A tyrosine, the only one in the target's sequence, sits on a strand at the site examined here, in company with other strand residues, helical positions and a few loops. The target is a TRAM domain-containing protein from Sphingomonadaceae, possibly a single domain of it, and the binder is a nanobody. All structures and binding effects below are computed, with none measured.

Target sequence: MDERLKTLQAQIIADQLAFNQATVGKRTRVLIEKPGRKPGQLVGKSPWLQSVHVYADGARIGDMIDVDIVSAGPNSLAGELTTRKEAA

Starting nanobody: QVQLQESGGGLVQAGGSLRLSCAASERISDIYTMGWFRQGPGKEREFAAAIRWSGGRTYYADSVKGRFTISRDNDKNTVYLQMNSLKPDDTAVYYCAAGVILGAVYATDEDFYAYWGQGTQVTVSS

Backbone model:
């Protein structure tokens, strides 16, 4: 019993990490929720409720912004502002 | 699942050199960045160096630039940290880490490294 539960939990954790890593290279909308730990850094949520860190000087809490995902950790994503399509 | 194992730590006198190795259990993907972090006595863990597996671009903390060199050996699935001109302030547990990181500013942030070794102790005596 305990071994089966541990195996399932490990698979769930691995699937979450794989999902985060598969997001790298994609664009997503991010709802800005709070400042991050570093100057100019903000943290928000993707539509899939992933935490997304981004340097977005000028964005405010409550803004919905487009972010290109460039990094993925076990608990969060990191992105860059979309520069090519923001004027459209 | 990538497993990382550090080696090469030890005791060395100030001014000396050590080379750390970090062997990966599987072939390292081209999308990975490999990094070294360190935690000194009474300090928070901090970034030391990183290398993009593809292309070999390197990143260094200001405190180690010019003294430490990160490199990789694709055939051995191994990343190295050559540490020269060691100072007592370099005393720390050194951790190897791996993550999917494309942006340079994020290579210094431990939150984006998914896989970690157990650490190897480096002690620099005066």
């Amino acid at each position: 019993m305990d071994e089966r539960l541990k195996t399932l939990q490990a698979q769930i954790i691995a699937d979450q990490l794989a999902f985060n890593q598969a997001t790298v290279g994609k664009r997503t909308r991010v709802l800005i929720e709070k400042p991050g730990r570093k100057p100019g850094q903000l943290v928000g949520k993707s539509p899939w409720l992933q935490s997304v860190h981004v340097y977005a000087d000028g964005a405010r809490i409550g803004d919905m912004i487009d972010v290109d995902i460039v990094s993925a950790g076990p608990n969060s994503l990191a992105g860059e502002l979309t520069t090519r399509k923001e004027a459209a | 699942q990538v497993q990382l194992q550090e080696s090469g730590g030890g005791l060395v006198q100030a001014g000396g050199s050590l080379r750390l190795s970090c062997a990966a259990s599987e072939r390292i993907s081209d999308i990975y960045t490999m990094g070294w972090f360190r935690q000194g006595p009474g300090k928070e863990r901090e970034f030391a160096a990183a290398i993009r597996w593809s292309g070999g671009r390197t990143y260094y903390a200001d405190s180690v630039k010019g003294r430490f060199t990160i490199s990789r050996d694709n055939d051995k699935n191994t990343v190295y940290l050559q540490m020269n001109s060691l100072k007592p302030d370099d005393t720390a547990v050194y951790y190897c880490a791996a993550g999917v990181i494309l942006g340079a500013v994020y290579a210094t942030d431990e939150d984006f490294y998914a896989y970690w070794g157990q650490g190897t102790q480096v002690t620099v005596s005066s």

Numbering runs sequentially along each chain and follows no antibody scheme. Every mutation is in the nanobody, and each mutant is built from and compared with the reference, the best design so far. The first reference is the starting nanobody, which has no reliably modelled position on the target.

## Mutant 1

What follows from V to T at position 105 and Y to G at position 113, both in CDR3?

Result: The mutant is predicted to bind worse. Neither it nor the reference docks convincingly, so contacts cannot explain the difference.

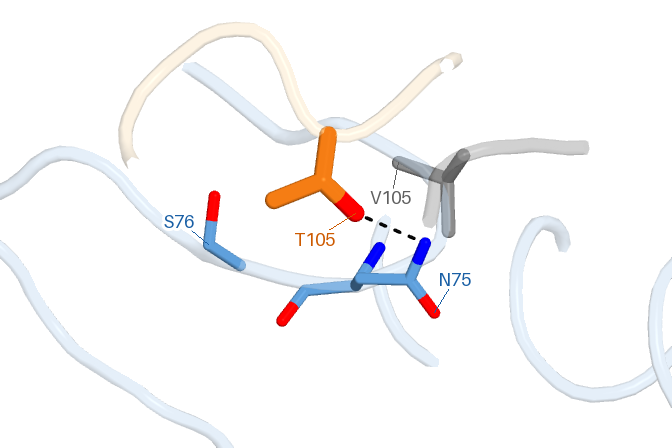
V to T at position 105 near target N75 and S76, with the old binder laid onto the new pose; close-ups show old side chains gray, new ones orange and target residues blue. In every panel, a dashed line is a polar contact in that particular model; the discussion ignores those that don't recur across predictions.

## Mutant 2

How does CDR3 respond to V to I at position 100 and G to A at position 103?

Result: Computed binding goes up sharply, and this mutant becomes the reference. A well-defined complex appears. Binder I100 rests against target Q21 and V24 and forms a backbone-to-backbone hydrogen bond with target A72, while binder A103 meets target V70. The added carbons may fill nonpolar space, and replacing glycine may steady the loop, but neither mutation can be credited alone.

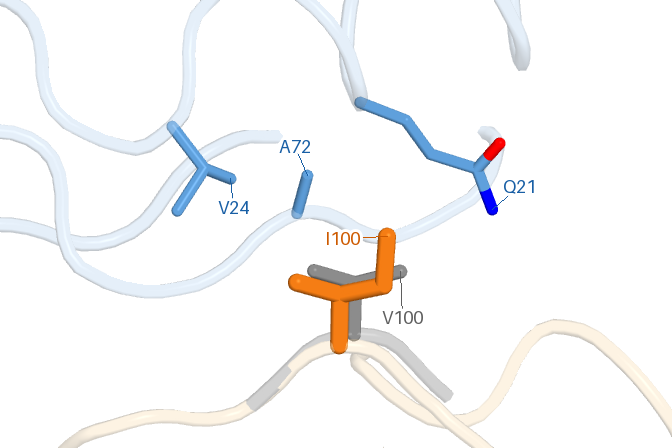
V to I at position 100, with target Q21, V24 and A72.

## Mutant 3

What happens with I to F at position 101 and D to L at position 109, in CDR3?

Result: This pair is predicted to bind much more weakly. In the reference, I101 lies against target S71 and D109 grazes target K38; the mutant has no dependable pose. The ring may crowd the strand, or losing a negative charge near the lysine may matter.

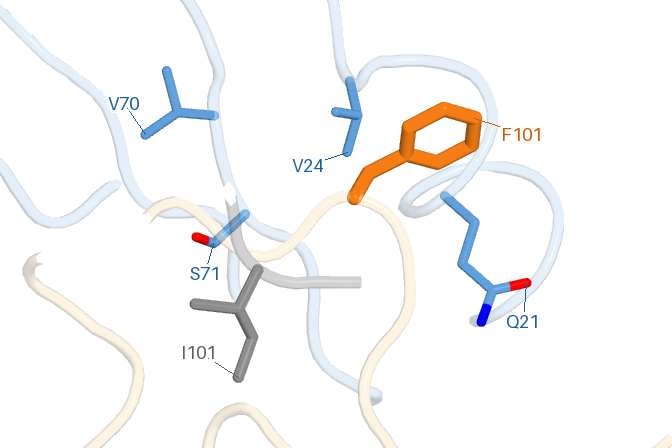
I to F at position 101 laid onto the earlier design's pose, with target Q21, V24, V70 and S71.

## Mutant 4

What is the effect of Y to V at position 115, late in CDR3?

Result: Computed binding falls a long way. Binder Y115 leans on L17 in a target helix, whereas valine keeps no stable contact. It is probably too short to span the gap.

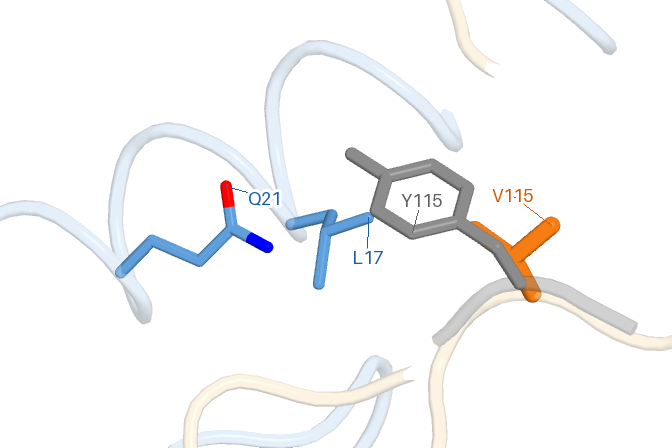
Y to V at position 115, with target L17 and Q21.

## Mutant 5

How do I to Q at position 100 and F to H at position 112 fare together?

Result: The mutant is predicted to bind far worse. The reference sets I100 against target Q21 and V24, and F112 against target H53, S71, A72, S76, L77 and A78. With both made more polar, the pose becomes uncertain. Burying polar groups at these spots may be costly, though the blame cannot be divided.

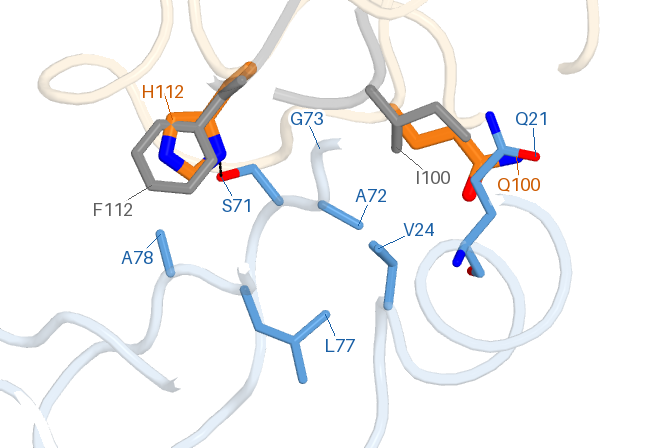
F to H at position 112 and I to Q at position 100, with target Q21, V24, S71, A72, G73, L77 and A78.

## Mutant 6

What comes of I to V at position 100 with L to D at position 102?

Result: Computed binding drops steeply. Binder L102, next to I101 in CDR3, touches target V24 and V70 and pairs its backbone with that of V70. The mutant has no trustworthy pose. A charge between valines is likely unfavorable, but the shorter side chain at 100 could also contribute.

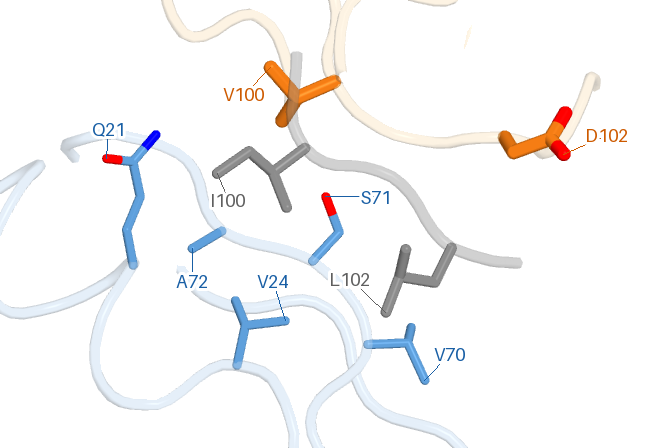
I to V at position 100 and L to D at position 102, with target Q21, V24, V70, S71 and A72.

## Mutant 7

Where does Y to M at position 115 lead?

Result: It is predicted to bind more weakly, though the loss is smaller than with valine. Methionine also fails to hold the tyrosine's contact with target L17. A long, flexible chain seems an incomplete substitute for a flat ring.

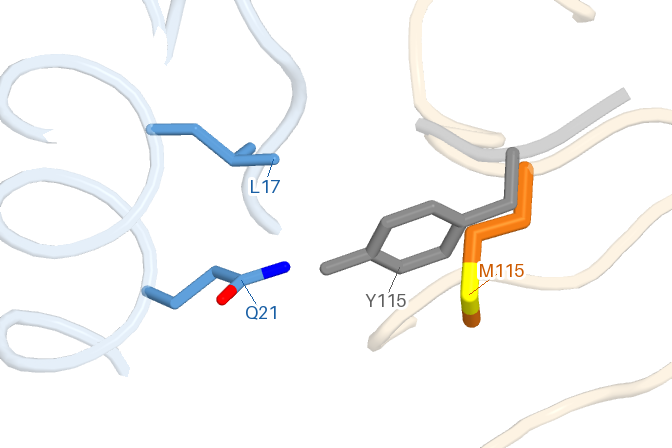
Y to M at position 115, with target L17 and Q21.

## Mutant 8

What about Y to F at position 32, in CDR1, with L to S at position 102?

Result: Computed binding goes down. Binder F32 loses the tyrosine's slight touch on target Q21. Binder S102 keeps the backbone pairing with target V70 and adds a hydrogen bond to that backbone, but gives up leucine's packing against V24 and V70. The new bond may not repay the lost nonpolar contact, although position 32 clouds the comparison.

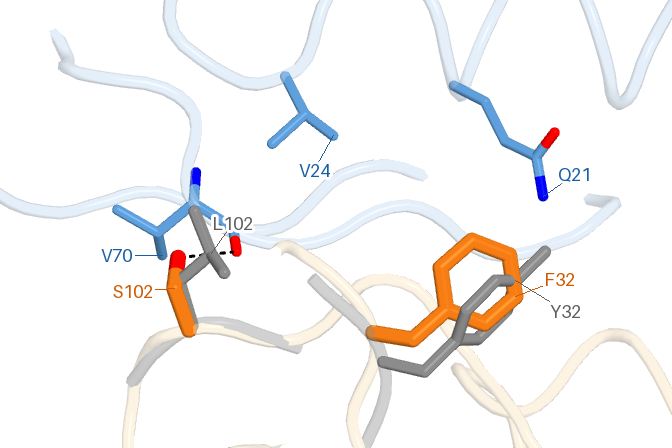
L to S at position 102 and Y to F at position 32, with target Q21, V24 and V70.

## Mutant 9

What does F to V at position 112 do by itself?

Result: The nanobody is predicted to bind much worse. Phenylalanine spreads over target H53, S71, A72 and S76 through A78, while valine leaves the complex poorly defined. Since both are nonpolar, the ring's size and shape probably matter.

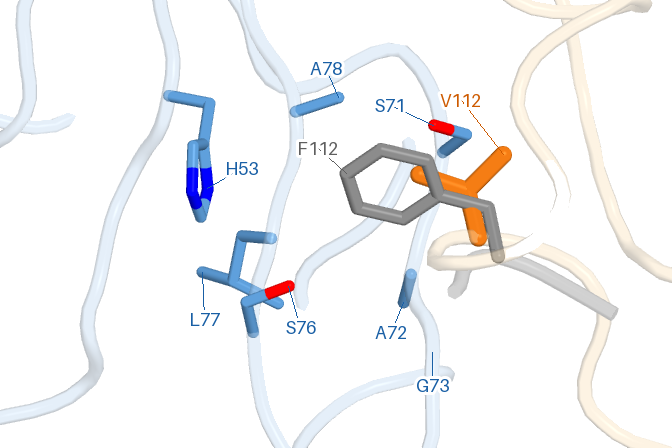
F to V at position 112, with target H53, S71, A72, G73, S76, L77 and A78.

## Mutant 10

How does the design take A to F at position 103 and Y to K at position 106, both in CDR3?

Result: A large fall in computed binding follows. In the reference, A103 touches target V70, and Y106 lies on target Y55, V70, A78 and G79 while hydrogen bonding to the backbone of H53 and G79. No convincing pose remains. Extra bulk at 103 or a buried charge at 106 could be responsible.

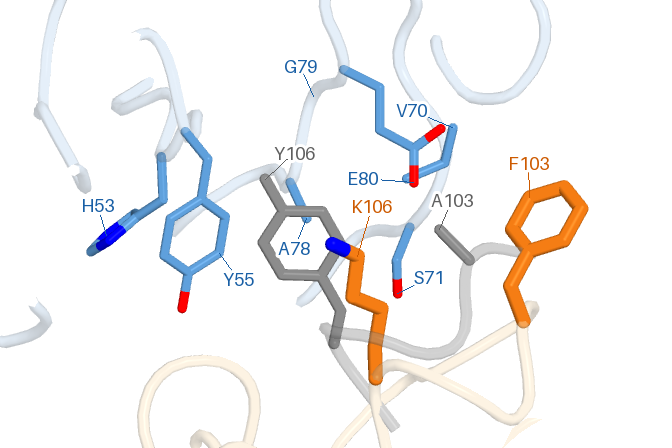
Y to K at position 106 and A to F at position 103, with target H53, Y55, V70, S71, A78, G79 and E80.

## Mutant 11

What follows from D to P at position 111, in CDR3, and Y to F at position 115?

Result: The mutant is predicted to bind far more weakly. Binder D111 only brushes target G73 and P74, and Y115 contacts target L17, but after both mutations the docking is unreliable. Proline may distort the backbone beside binder F112, or the tyrosine's hydroxyl may be needed.

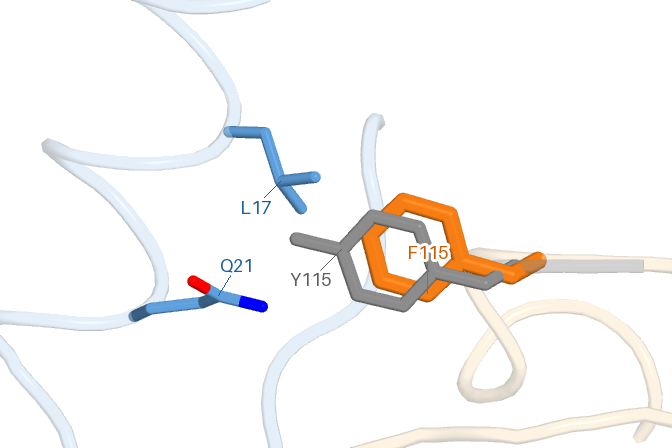
Y to F at position 115, with target L17 and Q21.

## Mutant 12

What happens when F to V at position 112 comes with Y to R at position 113?

Result: Computed binding goes down heavily. The pose is again uncertain, with neither F112's broad contact nor Y113's light touch on target P74 established. Valine alone has a similar effect, so all this shows of arginine is that it offers no rescue.

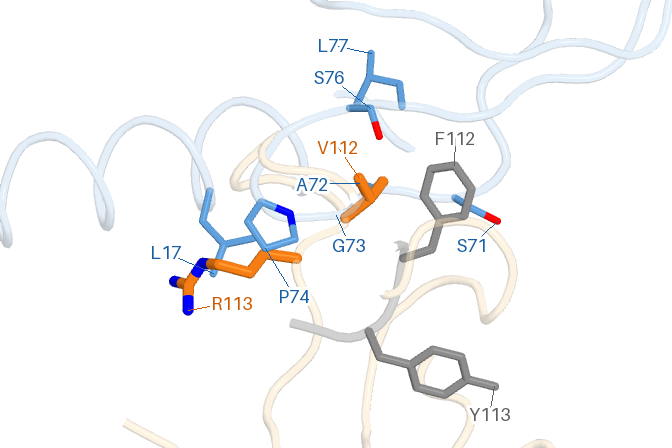
F to V at position 112 and Y to R at position 113 laid onto the earlier design's pose, with target L17, S71, A72, G73, P74, S76 and L77.

## Mutant 13

How do A to N at position 103 and Y to L at position 115 combine?

Result: They are predicted to bind much worse. Binder N103 retains alanine's contact with target V70 and gains a hydrogen bond to target E80, but L115 does not stay on target L17. Given the valine and methionine results, position 115 is the likelier cause, though this pair does not isolate it.

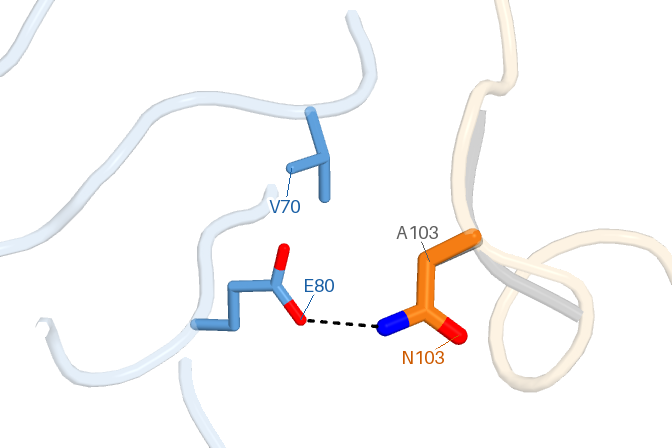
A to N at position 103, with target V70 and E80.

## Mutant 14

What is the effect of Y to I at position 106?

Result: Computed binding declines greatly. Tyrosine's packing around target Y55 and V70 and its hydrogen bonds to the target backbone give way to an unresolved pose. Isoleucine branches near its backbone and has no polar group, either of which may suit this spot poorly.

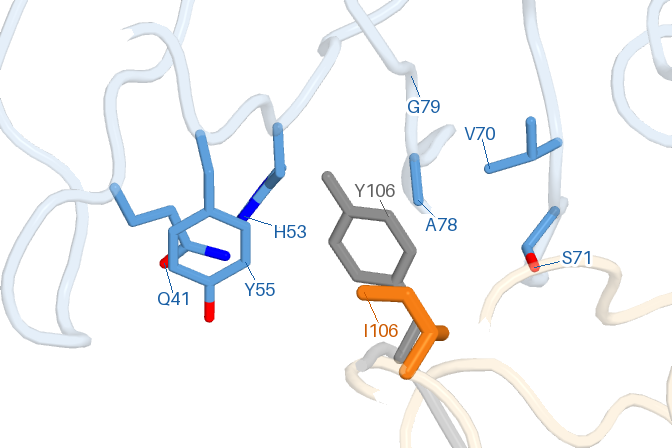
Y to I at position 106, with target Q41, H53, Y55, V70, S71, A78 and G79.

## Mutant 15

What comes of I to R at position 31, in CDR1, with V to I at position 105?

Result: The mutant is predicted to bind more tightly and becomes the reference. Where I31 has no lasting contact, R31 hydrogen bonds to the backbone of target Q21. Binder I105 sits against target Y55, as valine does. Arginine's reach and isoleucine's added carbon are both plausible contributors.

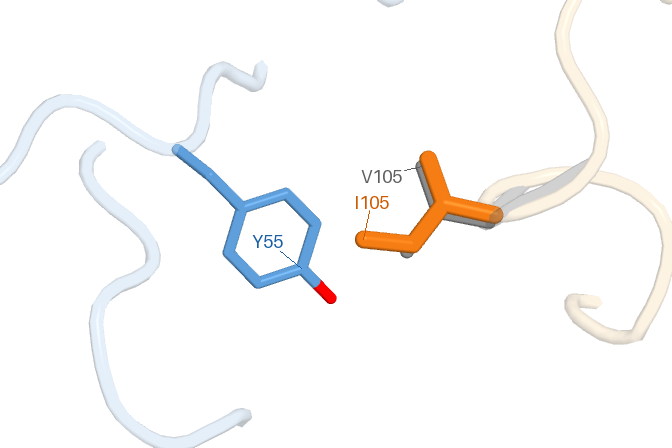
V to I at position 105, with target Y55.

## Mutant 16

Where does Y to N at position 106 lead?

Result: Computed binding goes up, and the mutation is carried into the reference. Binder N106 gives up tyrosine's contacts with target H53, Y55, V70, A78 and G79, instead touching and hydrogen bonding to target S71. A large ring is evidently optional. Tyrosine and asparagine both offer an uncharged hydrogen-bonding group, which isoleucine and lysine lack, and that may be what suits this position. The contacts do not settle why asparagine comes out ahead.

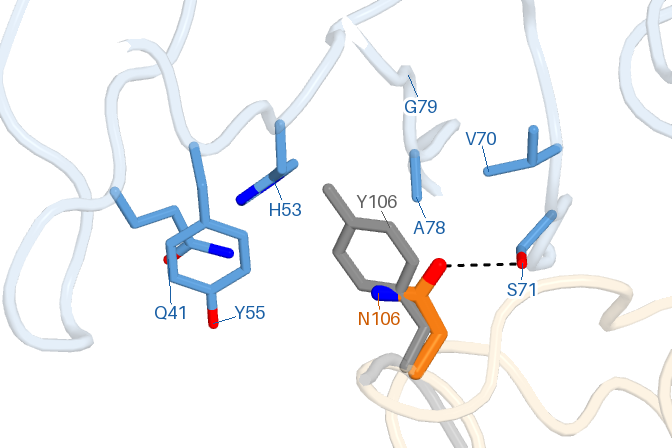
Y to N at position 106, with target Q41, H53, Y55, V70, S71, A78 and G79.

## Mutant 17

What does R to V at position 31 do?

Result: The nanobody is predicted to bind worse. In the current reference, R31 lies against target V24 and hydrogen bonds to its backbone. Valine, like the original isoleucine, makes no persistent contact, suggesting that length and a hydrogen-bond donor are useful here.

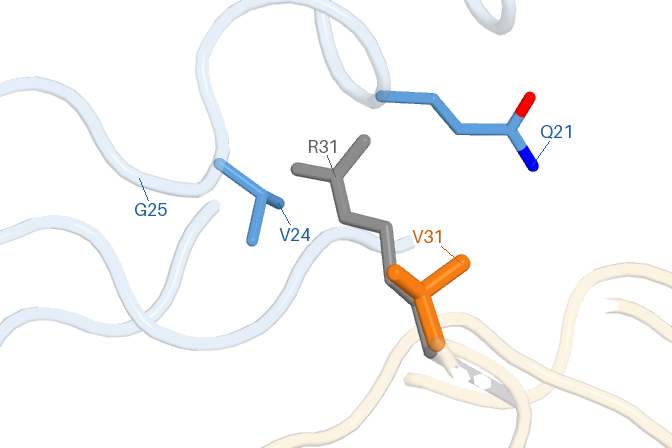
R to V at position 31, with target Q21, V24 and G25.

## What the target favors

The best design overall is mutant 16, which has a confidently modelled interface and is predicted to bind far better than the start. It carries the new residues R31, I100, A103, I105 and N106.

Final nanobody: QVQLQESGGGLVQAGGSLRLSCAASERISDRYTMGWFRQGPGKEREFAAAIRWSGGRTYYADSVKGRFTISRDNDKNTVYLQMNSLKPDDTAVYYCAAGIILAAINATDEDFYAYWGQGTQVTVSS

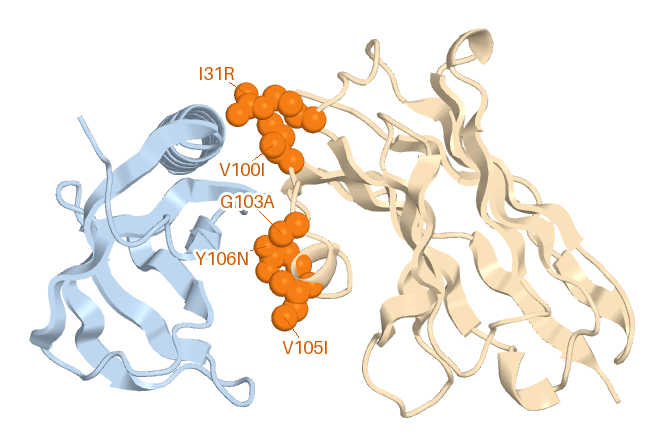
The final complex, with the target pale blue, the binder pale orange and side chains that differ from the start as orange spheres.

The predictions favor an interface carried mainly by CDR3, with the backbones of binder I100 and L102 bonded to target A72 and V70. Nonpolar side chains accompany this pairing: binder I100 against target Q21 and V24, I101 against S71, L102 against V24 and V70, a small A103 against V70, and I105 against Y55. Binder D109 lies beside target K38. These preferences are tentative, since they come from paired mutations.

Single mutations give firmer guidance. The predictions favor phenylalanine at binder position 112, covering target S71, S76, L77 and A78. They favor tyrosine at 115, which in the final model shares target L17 with binder A114 and hydrogen bonds to target Q21. Position 106 does best with a small, neutral amide at target S71, and position 31 with an arginine that reaches the target backbone.

The computed results argue against aliphatic replacements at 106, 112 and 115, and against valine at 31. Less certainly, they discourage polar or charged residues at 100 and 102, and bulky rings at 101 and 103.